# Reading a minibinder interface on SirA, one mutation at a time

The surface in question is a helical face of SirA, the sporulation inhibitor of replication protein from Bacillaceae, which blocks the start of DNA replication as cells commit to sporulation. The binder is an 87-residue minibinder that covers this face mostly with its first helix. Every structure and every binding effect below was computed by a model; nothing was measured.

Target sequence: MRTYEVYLMEEEVASSYFRREKLIYQLLIEYRMKRHLKETHLQKQVHYITRQLPISFIQRELLQAFSHYPHFFTHQETFVLEYPHKKSRASIKLTNSCITIEGDGNVDAETAFFEVLRKLDPCFLAVNYGTDEYGWLRPVKTRKFV

Starting binder sequence: MSEEEIEELFESWHPYFHRKLLRRLLRRRDELRRAGDEERARRAQRAIESLPENIDRILYRAIREYGEEFEERVDEIADRVVEEAVA

Here is the predicted structure of the unmutated complex.
Amino acid sequence: MRTYEVYLMEEEVASSYFRREKLIYQLLIEYRMKRHLKETHLQKQVHYITRQLPISFIQRELLQAFSHYPHFFTHQETFVLEYPHKKSRASIKLTNSCITIEGDGNVDAETAFFEVLRKLDPCFLAVNYGTDEYGWLRPVKTRKFV
Amino acid sequence: MSEEEIEELFESWHPYFHRKLLRRLLRRRDELRRAGDEERARRAQRAIESLPENIDRILYRAIREYGEEFEERVDEIADRVVEEAVA
């Protein structure tokens, strides 16, 4: 089983940390490991550098993309996509602060979820803590401040 | 404060402090432009443009100077860095 978290980064943070994403990832690792503890500043730090997710908008986009497909369904705030002939399954759960995607078998199901997300915004950063992998869903462009 | 503690603060606070400092520099530059202080506004602009090259040094210096107080005084520290840049 594969597990991903996806954060919607502030635009200036995404721009400033292009090719330095490891620093964002290190913060997110520490936050993931310690978010059950009281009196930590990590939640404040993560929330300052991320945008609140537009949950209703993302839900509508997922439904628009997959509602005709018979192996797409919802269970409590979680969407599930299955490709039985490929032995591929993924789930996506939306919260105010991040998206959780779980994949099993072939990668096509979670890839379909990532394709929806990457079209919505260039500043989604996906992380897989199990493999120490992270990256943008779409290329980020450098900003100039004038 | 140990070198390990310094490195932990550096890694965890880097994106937060970078964004906080950048936002304050932009705001300060705009204030100075509105006030007609073009020389200090240009200093703020140069600090903005060089921030990617200087952020690591600025953050390490701040952590070392404030030690255990860094986390509680991060807003004050950012303001001081901005004023030094435009002074």
């Amino acid at each position: 089983m594969r597990t991903y978290e996806v954060y919607l980064m502030e635009e200036e943070v995404a721009s400033s940390y292009f090719r330095r994403e490891k620093l964002i990832y290190q913060l997110l690792i520490e936050y993931r490991m310690k978010r059950h503890l009281k009196e930590t500043h990590l939640q404040k730090q993560v929330h300052y550098i991320t945008r609140q997710l537009p949950i209703s908008f993302i839900q509508r986009e997922l439904l628009q993309a997959f509602s005709h497909y018979p192996h797409f369904f919802t269970h409590q705030e979680t969407f599930v996509l299955e490709y039985p002939h490929k032995k591929s399954r993924a789930s996506i759960k939306l919260t105010n602060s991040c998206i959780t995607i779980e994949g099993d078998g072939n990668v096509d199901a979670e890839t379909a979820f990532f394709e929806v997300l990457r079209k919505l915004d260039p500043c989604f950063l996906a992380v897989n803590y199990g493999t120490d992998e992270y990256g943008w869903l779409r290329p980020v462009k450098t900003r100039k401040f004038v | 404060m140990s070198e390990e503690e310094i490195e932990e603060l550096f890694e965890s606070w880097h994106p937060y402090f970078h964004r906080k400092l950048l936002r304050r520099l932009l705001r300060r530059r705009d204030e100075l432009r509105r006030a007609g202080d073009e020389e200090r506004a240009r200093r703020a602009q140069r600090a903005i443009e060089s921030l990617p090259e200087n952020i690591d040094r600025i953050l390490y210096r701040a952590i070392r100077e404030y030690g255990e107080e860094f986390e509680e005084r991060v807003d004050e520290i950012a303001d001081r860095v901005v004023e030094e840049a435009v002074a």

The target's face is mixed. Val13, Leu23, Ile24 and Ile49 offer greasy patches, Tyr17 and Tyr48 add aromatic rings, Glu10 and Glu12 bring negative charge, and Arg20 and Lys44 bring positive charge. In the starting model, binder His14 and Pro15 sat against Tyr17, Trp13 and Tyr16 lay along the helix carrying His41, Gln45 and Tyr48, and Arg19 paired with the two acids. Binder helices 2 and 3 added a few outer contacts, including a salt bridge from Asp56 to target Arg20.

Each trial below changed the baseline, meaning the best design so far.

## 1. Tyr16His and Lys20Arg

Both mutations sat on binder helix 1. Together they were predicted to impair binding severely, so the baseline stayed as it was. Tyr16 had packed on target Lys44, Gln45 and Tyr48, and Lys20 on Tyr48. The model found no reliable placement for the variant, so its new contacts can't be read. Histidine is smaller and more polar than tyrosine, which may have weakened the packing, but the pair was not separated.

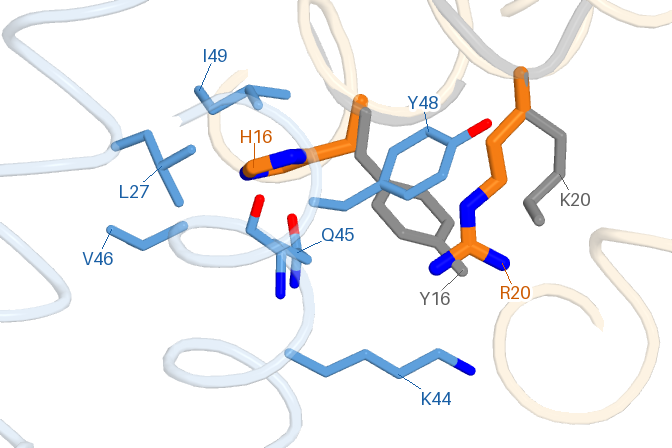
Close-up of Tyr16His and Lys20Arg, laid onto the earlier design's pose, with old side chains gray, new ones orange, and target residues including Lys44, Gln45 and Tyr48 blue. The close-ups each come from a single predicted structure, whose polar contacts are dashed; the text goes by what most predictions agree on, which may be fewer bonds.

## 2. Arg33Asn

This mutation was near the far end of binder helix 1. It was predicted to be harmless, with no real change, and the baseline was kept. Arg33 had only grazed target Val146, and Asn33 made no lasting contact at all. A position with so little to lose is probably a tolerant one.

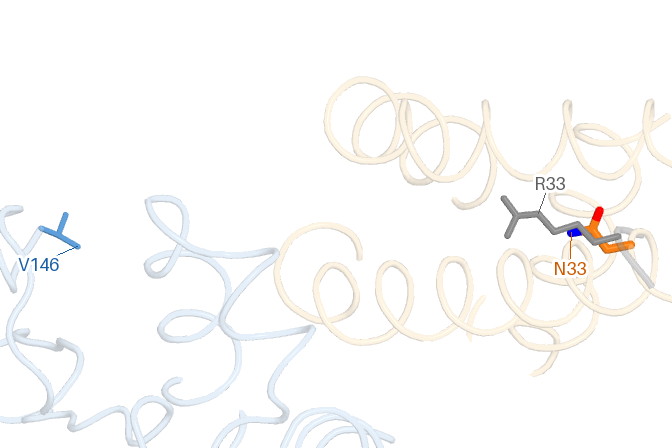
Close-up of Arg33Asn near target Val146.

## 3. Trp13Tyr and His18Arg

These two helix 1 mutations were strongly disfavored by the calculation, and the baseline did not change. Trp13 had packed on target His41 and Gln45, while His18 had packed on Tyr17 and hydrogen-bonded to it. The variant had no trustworthy pose to compare. A charged arginine may suit the Tyr17 contact poorly, though the smaller ring at 13 could equally be to blame.

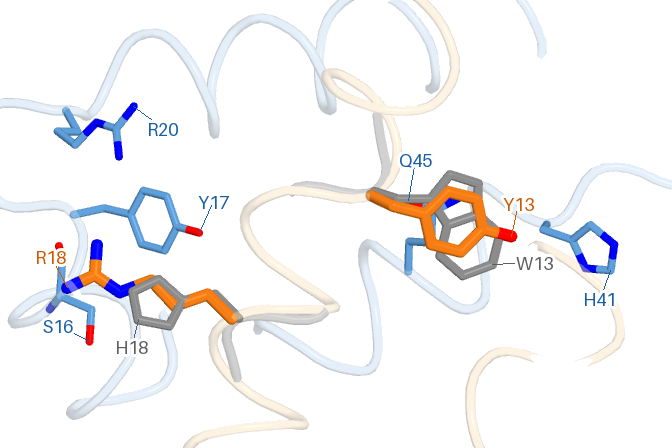
Close-up of Trp13Tyr and His18Arg, laid onto the earlier design's pose, with target residues Ser16, Tyr17, Arg20, His41 and Gln45.

## 4. Arg80Glu

This mutation reversed a charge on binder helix 3. It was predicted to improve binding, and Glu80 was carried forward into a new baseline. Neither side chain had a steady contact with the target. Elsewhere, binder Trp13 now also packed on target Lys44, and binder Glu72 hydrogen-bonded to His41. Those shifts accompanied the gain, but the contacts don't show how residue 80 caused it.

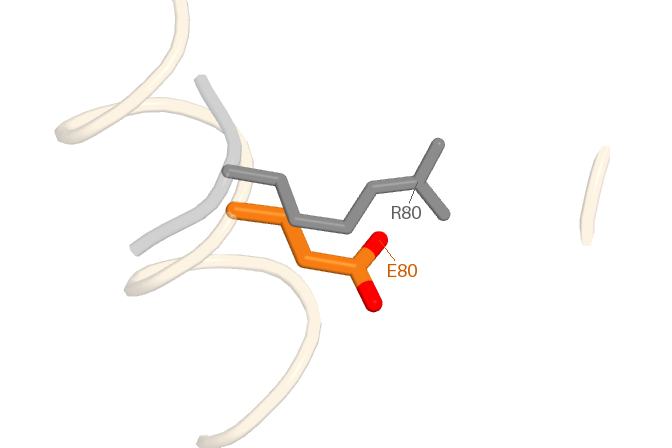
Close-up of Arg80Glu, with no target residue close enough to be drawn.

## 5. His14Asn, Pro15Gly and Tyr16Trp

Three neighbors on helix 1 changed at once. The calculation disfavored the set by a wide margin, leaving the baseline in place. His14 had hydrogen-bonded to target Tyr17 through both backbone and side chain and packed on Tyr17 and Leu23. Pro15 had packed on Tyr17, Ile24 and Ile49, and Tyr16 on Lys44, Gln45 and Tyr48. No dependable pose came back. Glycine has no side chain to fill Pro15's place, which may be part of the loss.

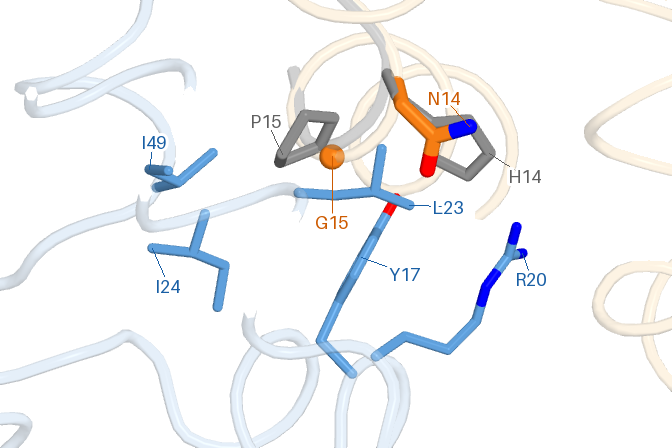
Close-up of His14Asn and Pro15Gly, laid onto the earlier design's pose, with target residues Tyr17, Arg20, Leu23, Ile24 and Ile49.

## 6. His14Tyr and Val74Tyr

Here one mutation fell on helix 1 and the other on helix 3. The pair was predicted to be very harmful, and the baseline held. His14 was the residue bonded to target Tyr17 and packed on Leu23; Val74 had only brushed Lys44. The variant's placement was too uncertain to interpret. Tyrosine keeps an aromatic ring but is larger than histidine, so crowding at position 14 is possible.

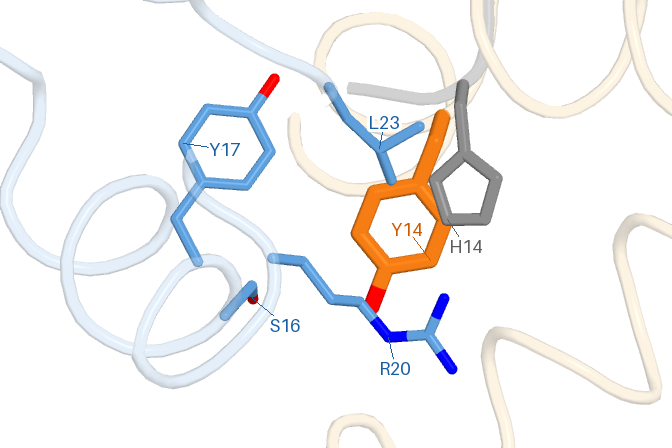
Close-up of His14Tyr, with target residues Ser16, Tyr17, Arg20 and Leu23.

## 7. His14Trp, Tyr16His and Val74Gln

This set touched helix 1 twice and helix 3 once. It was predicted to impair binding by a large amount, so nothing was carried forward. At stake were His14's bonds to target Tyr17, Tyr16's packing on Lys44, Gln45 and Tyr48, and Val74's faint touch on Lys44. With no confident model of the variant, the loss can't be assigned. Tryptophan is much bulkier than histidine, and again that may not fit.

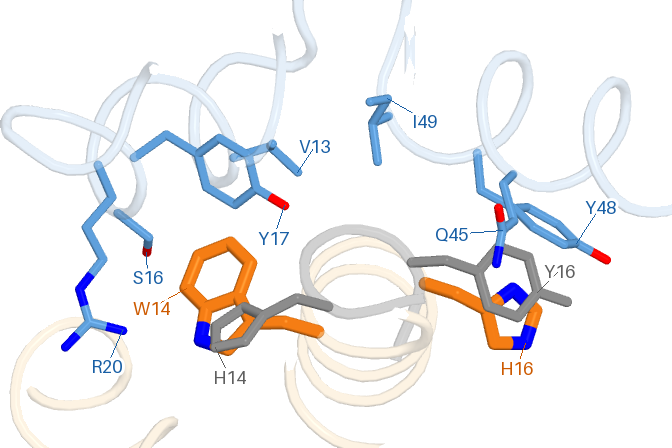
Close-up of His14Trp and Tyr16His, with target residues including Tyr17, Gln45, Tyr48 and Ile49.

## 8. His14Gln and Tyr16Trp

Both mutations were on helix 1. Binding was predicted to suffer badly, and the baseline remained. Glutamine is polar like histidine but lacks its ring, so it may have replaced the packing on target Tyr17 and Leu23 poorly. Tryptophan took the place of a tyrosine that had packed on Lys44, Gln45 and Tyr48. The model gave no firm pose, so neither mutation can be singled out.

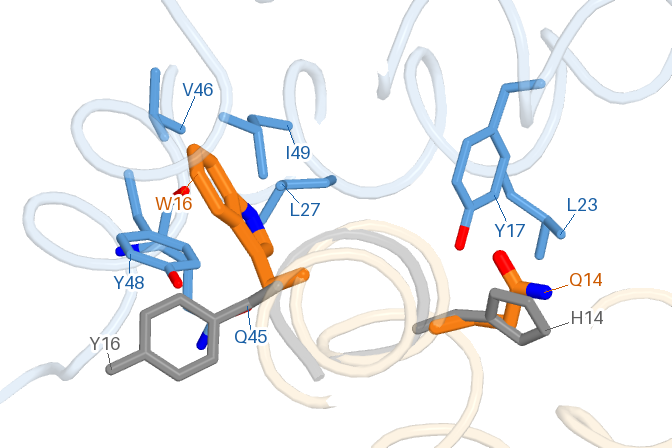
Close-up of His14Gln and Tyr16Trp, laid onto the earlier design's pose, with target residues including Tyr17, Leu23, Gln45 and Tyr48.

## 9. Ser12Glu, Tyr16Trp and Leu22Phe

All three positions lay on helix 1. The combination was strongly disfavored by the calculation, and the baseline was retained. Ser12 had sat lightly beside target Leu27, Glu30, Leu42 and Gln45, and Leu22 lightly beside Glu12; Tyr16 was the only one of the three with firm packing. The new arrangement was not resolved. A glutamate at 12 would bring negative charge toward target Glu30, a plausible contributor.

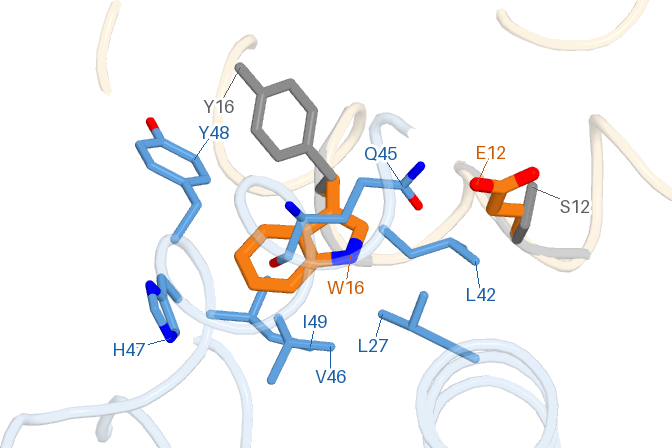
Close-up of Ser12Glu and Tyr16Trp, laid onto the earlier design's pose, with target residues including Leu27, Leu42, Gln45 and Tyr48.

## 10. Ser12Leu, His14Trp and Pro15Met

Helix 1 was changed at three places again. The prediction was a large loss of binding, and the baseline went on unchanged. Ser12 had made only light contacts, but His14 held target Tyr17 and Leu23, and Pro15 packed on Tyr17, Ile24 and Ile49. No usable pose emerged. Replacing compact His14 and Pro15 with larger side chains may have disturbed a close fit, though the trial can't say which mattered.

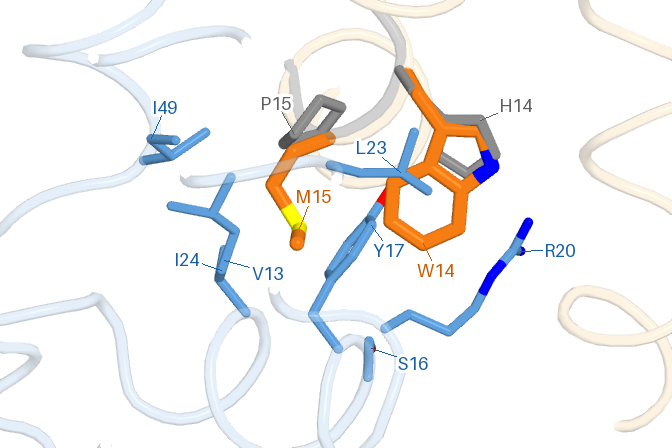
Close-up of His14Trp and Pro15Met, laid onto the earlier design's pose, with target residues including Tyr17, Leu23, Ile24 and Ile49.

## 11. His14Arg

This time position 14 changed alone. The mutation was predicted to be severely harmful, and His14 stayed in the baseline. Since nothing else was altered, the loss belongs to this substitution. His14 had hydrogen-bonded to target Tyr17 and packed on Tyr17 and Leu23; the model offered no reliable view of Arg14. A long, charged side chain is probably a poor substitute for a ring beside tyrosine and leucine.

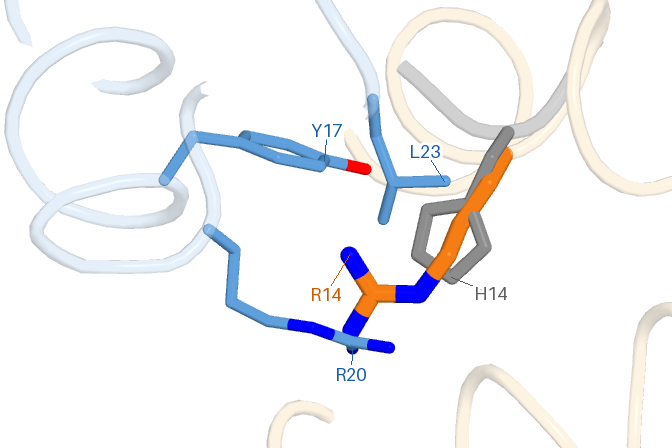
Close-up of His14Arg, laid onto the earlier design's pose, with target residues Tyr17, Arg20 and Leu23.

## 12. Asp56Gln and Glu72Gln

These mutations removed a negative charge from helix 2 and another from helix 3. They were predicted to impair binding greatly, so both acids were kept. Asp56 had formed a salt bridge with target Arg20, and Glu72 a hydrogen bond to His41. Neither glutamine held a steady contact, and the whole binder was modelled in a different pose. Neutral glutamine can't form a salt bridge, which may have helped loosen the original placement.

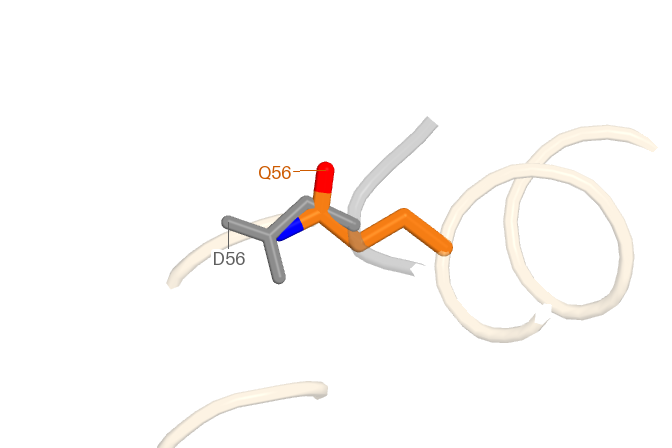
Close-up of Asp56Gln, with the old binder laid onto the new pose and no target residue close enough to be drawn.

## 13. Glu11Arg, Ser12Arg and His18Phe

Three helix 1 positions changed together. The set was predicted to improve binding, and all three mutations entered the new baseline. Arg11 touched target Leu23 and Gln26 as lightly as Glu11 had. Arg12 packed on Glu30 and formed a salt bridge with it, despite lying near the like-charged Lys34. Phe18 gave up His18's hydrogen bond to Tyr17 but packed on both Ser16 and Tyr17. Opposite charge at 12 is a likely contributor, though no single mutation can claim the gain. Binder Arg23 lost its salt bridge with target Glu12, while Asp75 gained one with Lys44.

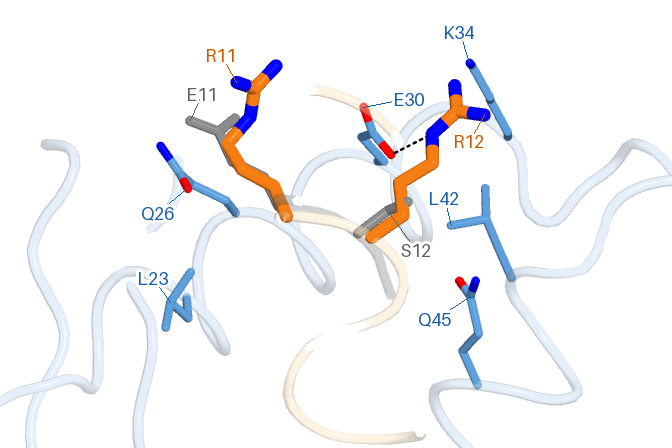
Close-up of Glu11Arg and Ser12Arg, with target residues Leu23, Gln26, Glu30, Lys34, Leu42 and Gln45.

## 14. Trp13Met and Arg19Leu

Both mutations were in the middle of the helix 1 contact surface. The calculation favored the pair, and Met13 and Leu19 joined the baseline. Met13 kept the packing on target Gln45 but not on His41. Arg19 had salt bridges with Glu10 and Glu12 and a hydrogen bond to the backbone of Tyr48; Leu19 gave those up, yet still packed on Glu10, Glu12, Val13 and Tyr48, and added Ile49. A nonpolar side chain may suit Val13 and Ile49 better. Arg11 and Arg12 also packed more closely on the target, so the gain was not purely local.

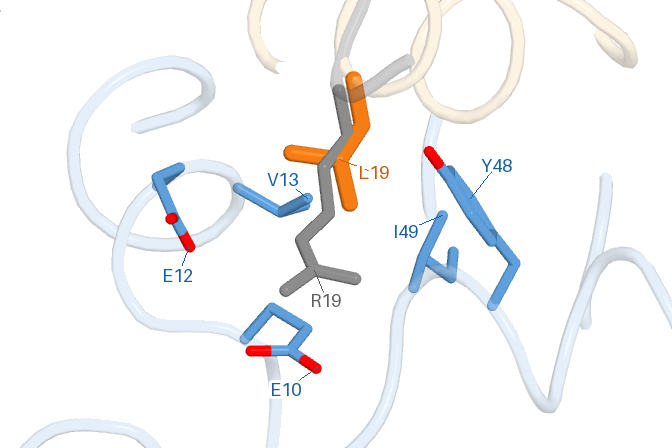
Close-up of Arg19Leu, with target residues Glu10, Glu12, Val13, Tyr48 and Ile49.

## 15. Phe18Met, Leu19Arg and Glu71Asp

Position 19 went back to arginine here, alongside changes at 18 and on helix 3. The combination was predicted to be harmful, and the baseline was kept. Arg19 recovered its salt bridges with target Glu10 and Glu12 and its bond to the Tyr48 backbone, but lost the packing on Ile49. Met18 packed on Tyr17 and no longer on Ser16, while Asp71 kept Glu71's hydrogen bond to Gln45. Regained polar contacts evidently did not offset the rest, perhaps because greasy packing was lost.

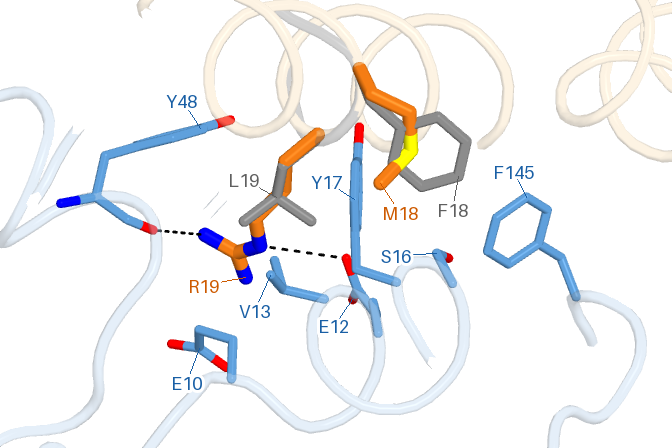
Close-up of Phe18Met and Leu19Arg, with target residues including Glu10, Glu12, Ser16, Tyr17 and Tyr48.

## 16. Arg11Asn

This was a single change on helix 1. It was predicted to make essentially no difference, and Arg11 stayed in the baseline. Both side chains packed on target Leu23 and Gln26. The positive charge therefore seems unimportant at this spot, as long as the neighborly contact survives.

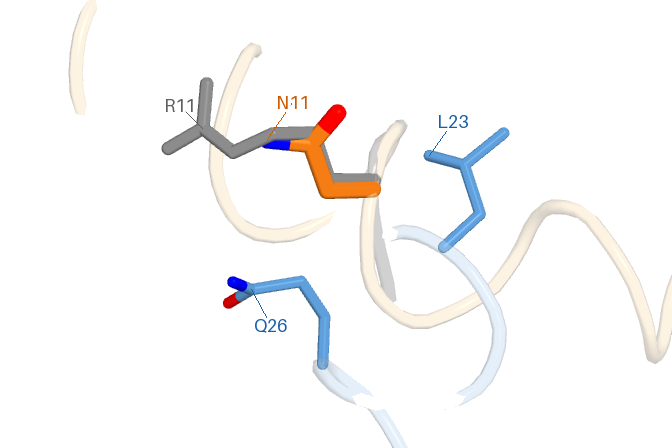
Close-up of Arg11Asn, with target residues Leu23 and Gln26.

## 17. Arg11Glu, His14Gln and Pro15Ile

Three helix 1 mutations were combined. They were predicted to impair binding heavily, and the baseline stood. Glu11 lost the packing on target Leu23 and Gln26. Gln14 lost both hydrogen bonds to Tyr17 and only skimmed it and Leu23. Ile15, by contrast, kept all of Pro15's partners and added Val13. The weakened contact at 14 is a reasonable suspect, since glutamine lacks histidine's ring, but the effects remain entangled.

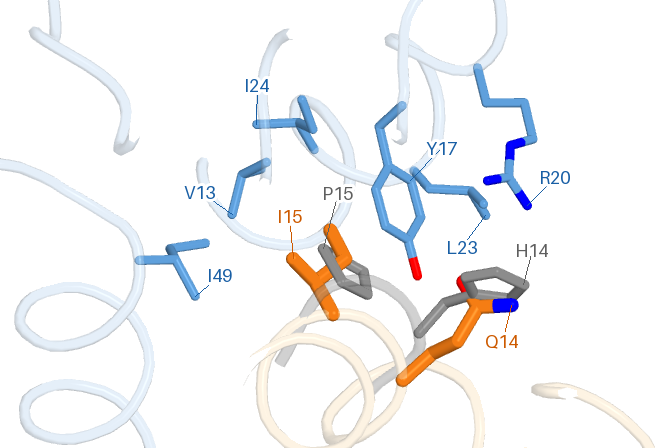
Close-up of His14Gln and Pro15Ile, with target residues Val13, Tyr17, Arg20, Leu23, Ile24 and Ile49.

## 18. Phe18His

Position 18 alone returned to histidine. The change was strongly disfavored by the calculation, so Phe18 remained in the baseline. His18 regained the hydrogen bond to target Tyr17 and still packed on it, but lost Ser16. Binder Arg12 also lost its packing on Leu27 and its hydrogen bond to Gln45. With nothing else mutated, this isolates a preference for phenylalanine in this baseline, probably for its nonpolar ring.

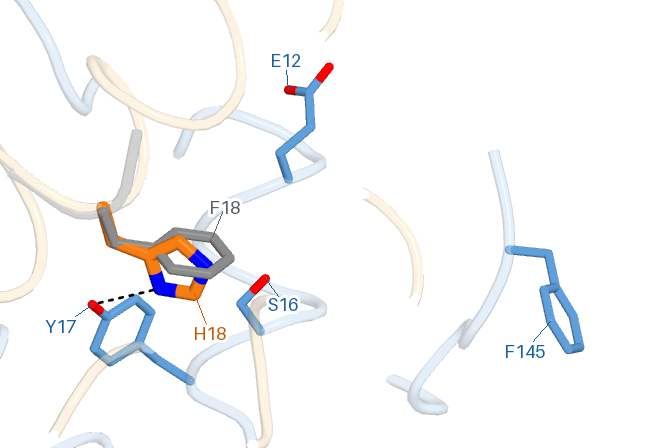
Close-up of Phe18His, with target residues Glu12, Ser16, Tyr17 and Phe145.

## 19. Arg12Lys, Pro15Ile and Glu49Asn

Two mutations were on helix 1 and one on helix 2. Together they were predicted to impair binding, and the baseline was left alone. Arg12 had packed on target Leu27, Glu30 and Leu42 and hydrogen-bonded to Gln45; Lys12 kept only Leu42. Ile15 again held Pro15's contacts and added Val13, and Asn49 merely grazed Phe145. Lysine keeps the charge but is a smaller group, which may explain its thinner contact.

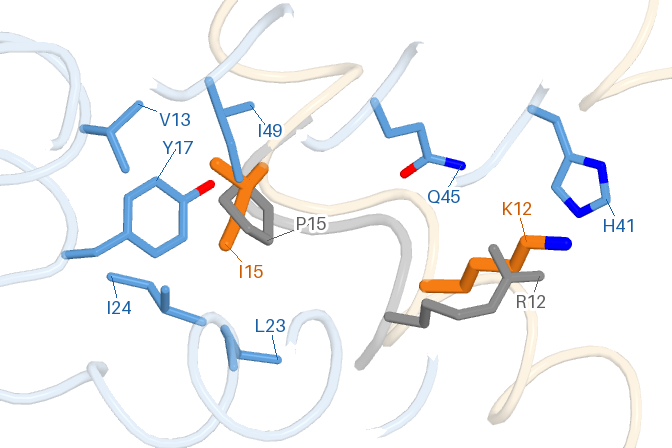
Close-up of Arg12Lys and Pro15Ile, with target residues including Val13, Tyr17, Ile24, Leu42's neighbor Gln45, and Ile49.

## The best design

The best design was the baseline set in Trial 14. It carries Glu11Arg, Ser12Arg, Trp13Met, His18Phe, Arg19Leu and Arg80Glu, and was predicted to bind far better than the start, with a confidently modelled interface.

Final binder sequence: MSEEEIEELFRRMHPYFFLKLLRRLLRRRDELRRAGDEERARRAQRAIESLPENIDRILYRAIREYGEEFEERVDEIADEVVEEAVA

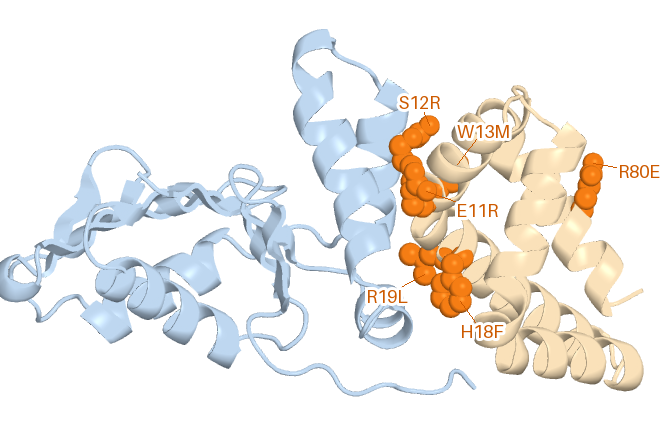
The whole final complex, with the target pale blue, the binder pale orange, and the side chains that differ from the start shown as orange spheres.

## What this target wants from a binder

The predictions favor a binder whose first helix carries most of the interface. Position 14 is the clearest anchor: they favor histidine, bonded to target Tyr17 and packed on Leu23. Arginine there was harmful by itself, and every set containing asparagine, glutamine, tyrosine or tryptophan did badly too.

At position 18 they favor phenylalanine against Ser16 and Tyr17. Going back to histidine alone was costly, and sets with arginine or methionine also fared poorly. At 19, leucine against Val13, Tyr48 and Ile49 looks better than arginine paired with Glu10 and Glu12, though both comparisons included other changes.

Arginine looks best at 12, where it can reach Glu30 and Gln45. Sets with glutamate, leucine or lysine there were disfavored, but none tested the position alone. Position 11 is more relaxed: arginine and asparagine were equivalent, while glutamate lost its contacts within a harmful set. Methionine at 13 is acceptable alongside Leu19.

Keeping Pro15 and Tyr16 is the cautious choice, since every set that changed either one was disfavored, even when isoleucine at 15 preserved the contacts. The same caution covers the acids at 56 and 72, facing Arg20 and His41. Glutamate at 80 is favored for reasons the contacts don't reveal.

What to avoid, on these predictions, is disturbing His14, or trading the nonpolar ring at 18 for a polar bond. A new hydrogen bond or salt bridge did not guarantee a better predicted result when packing was given up for it.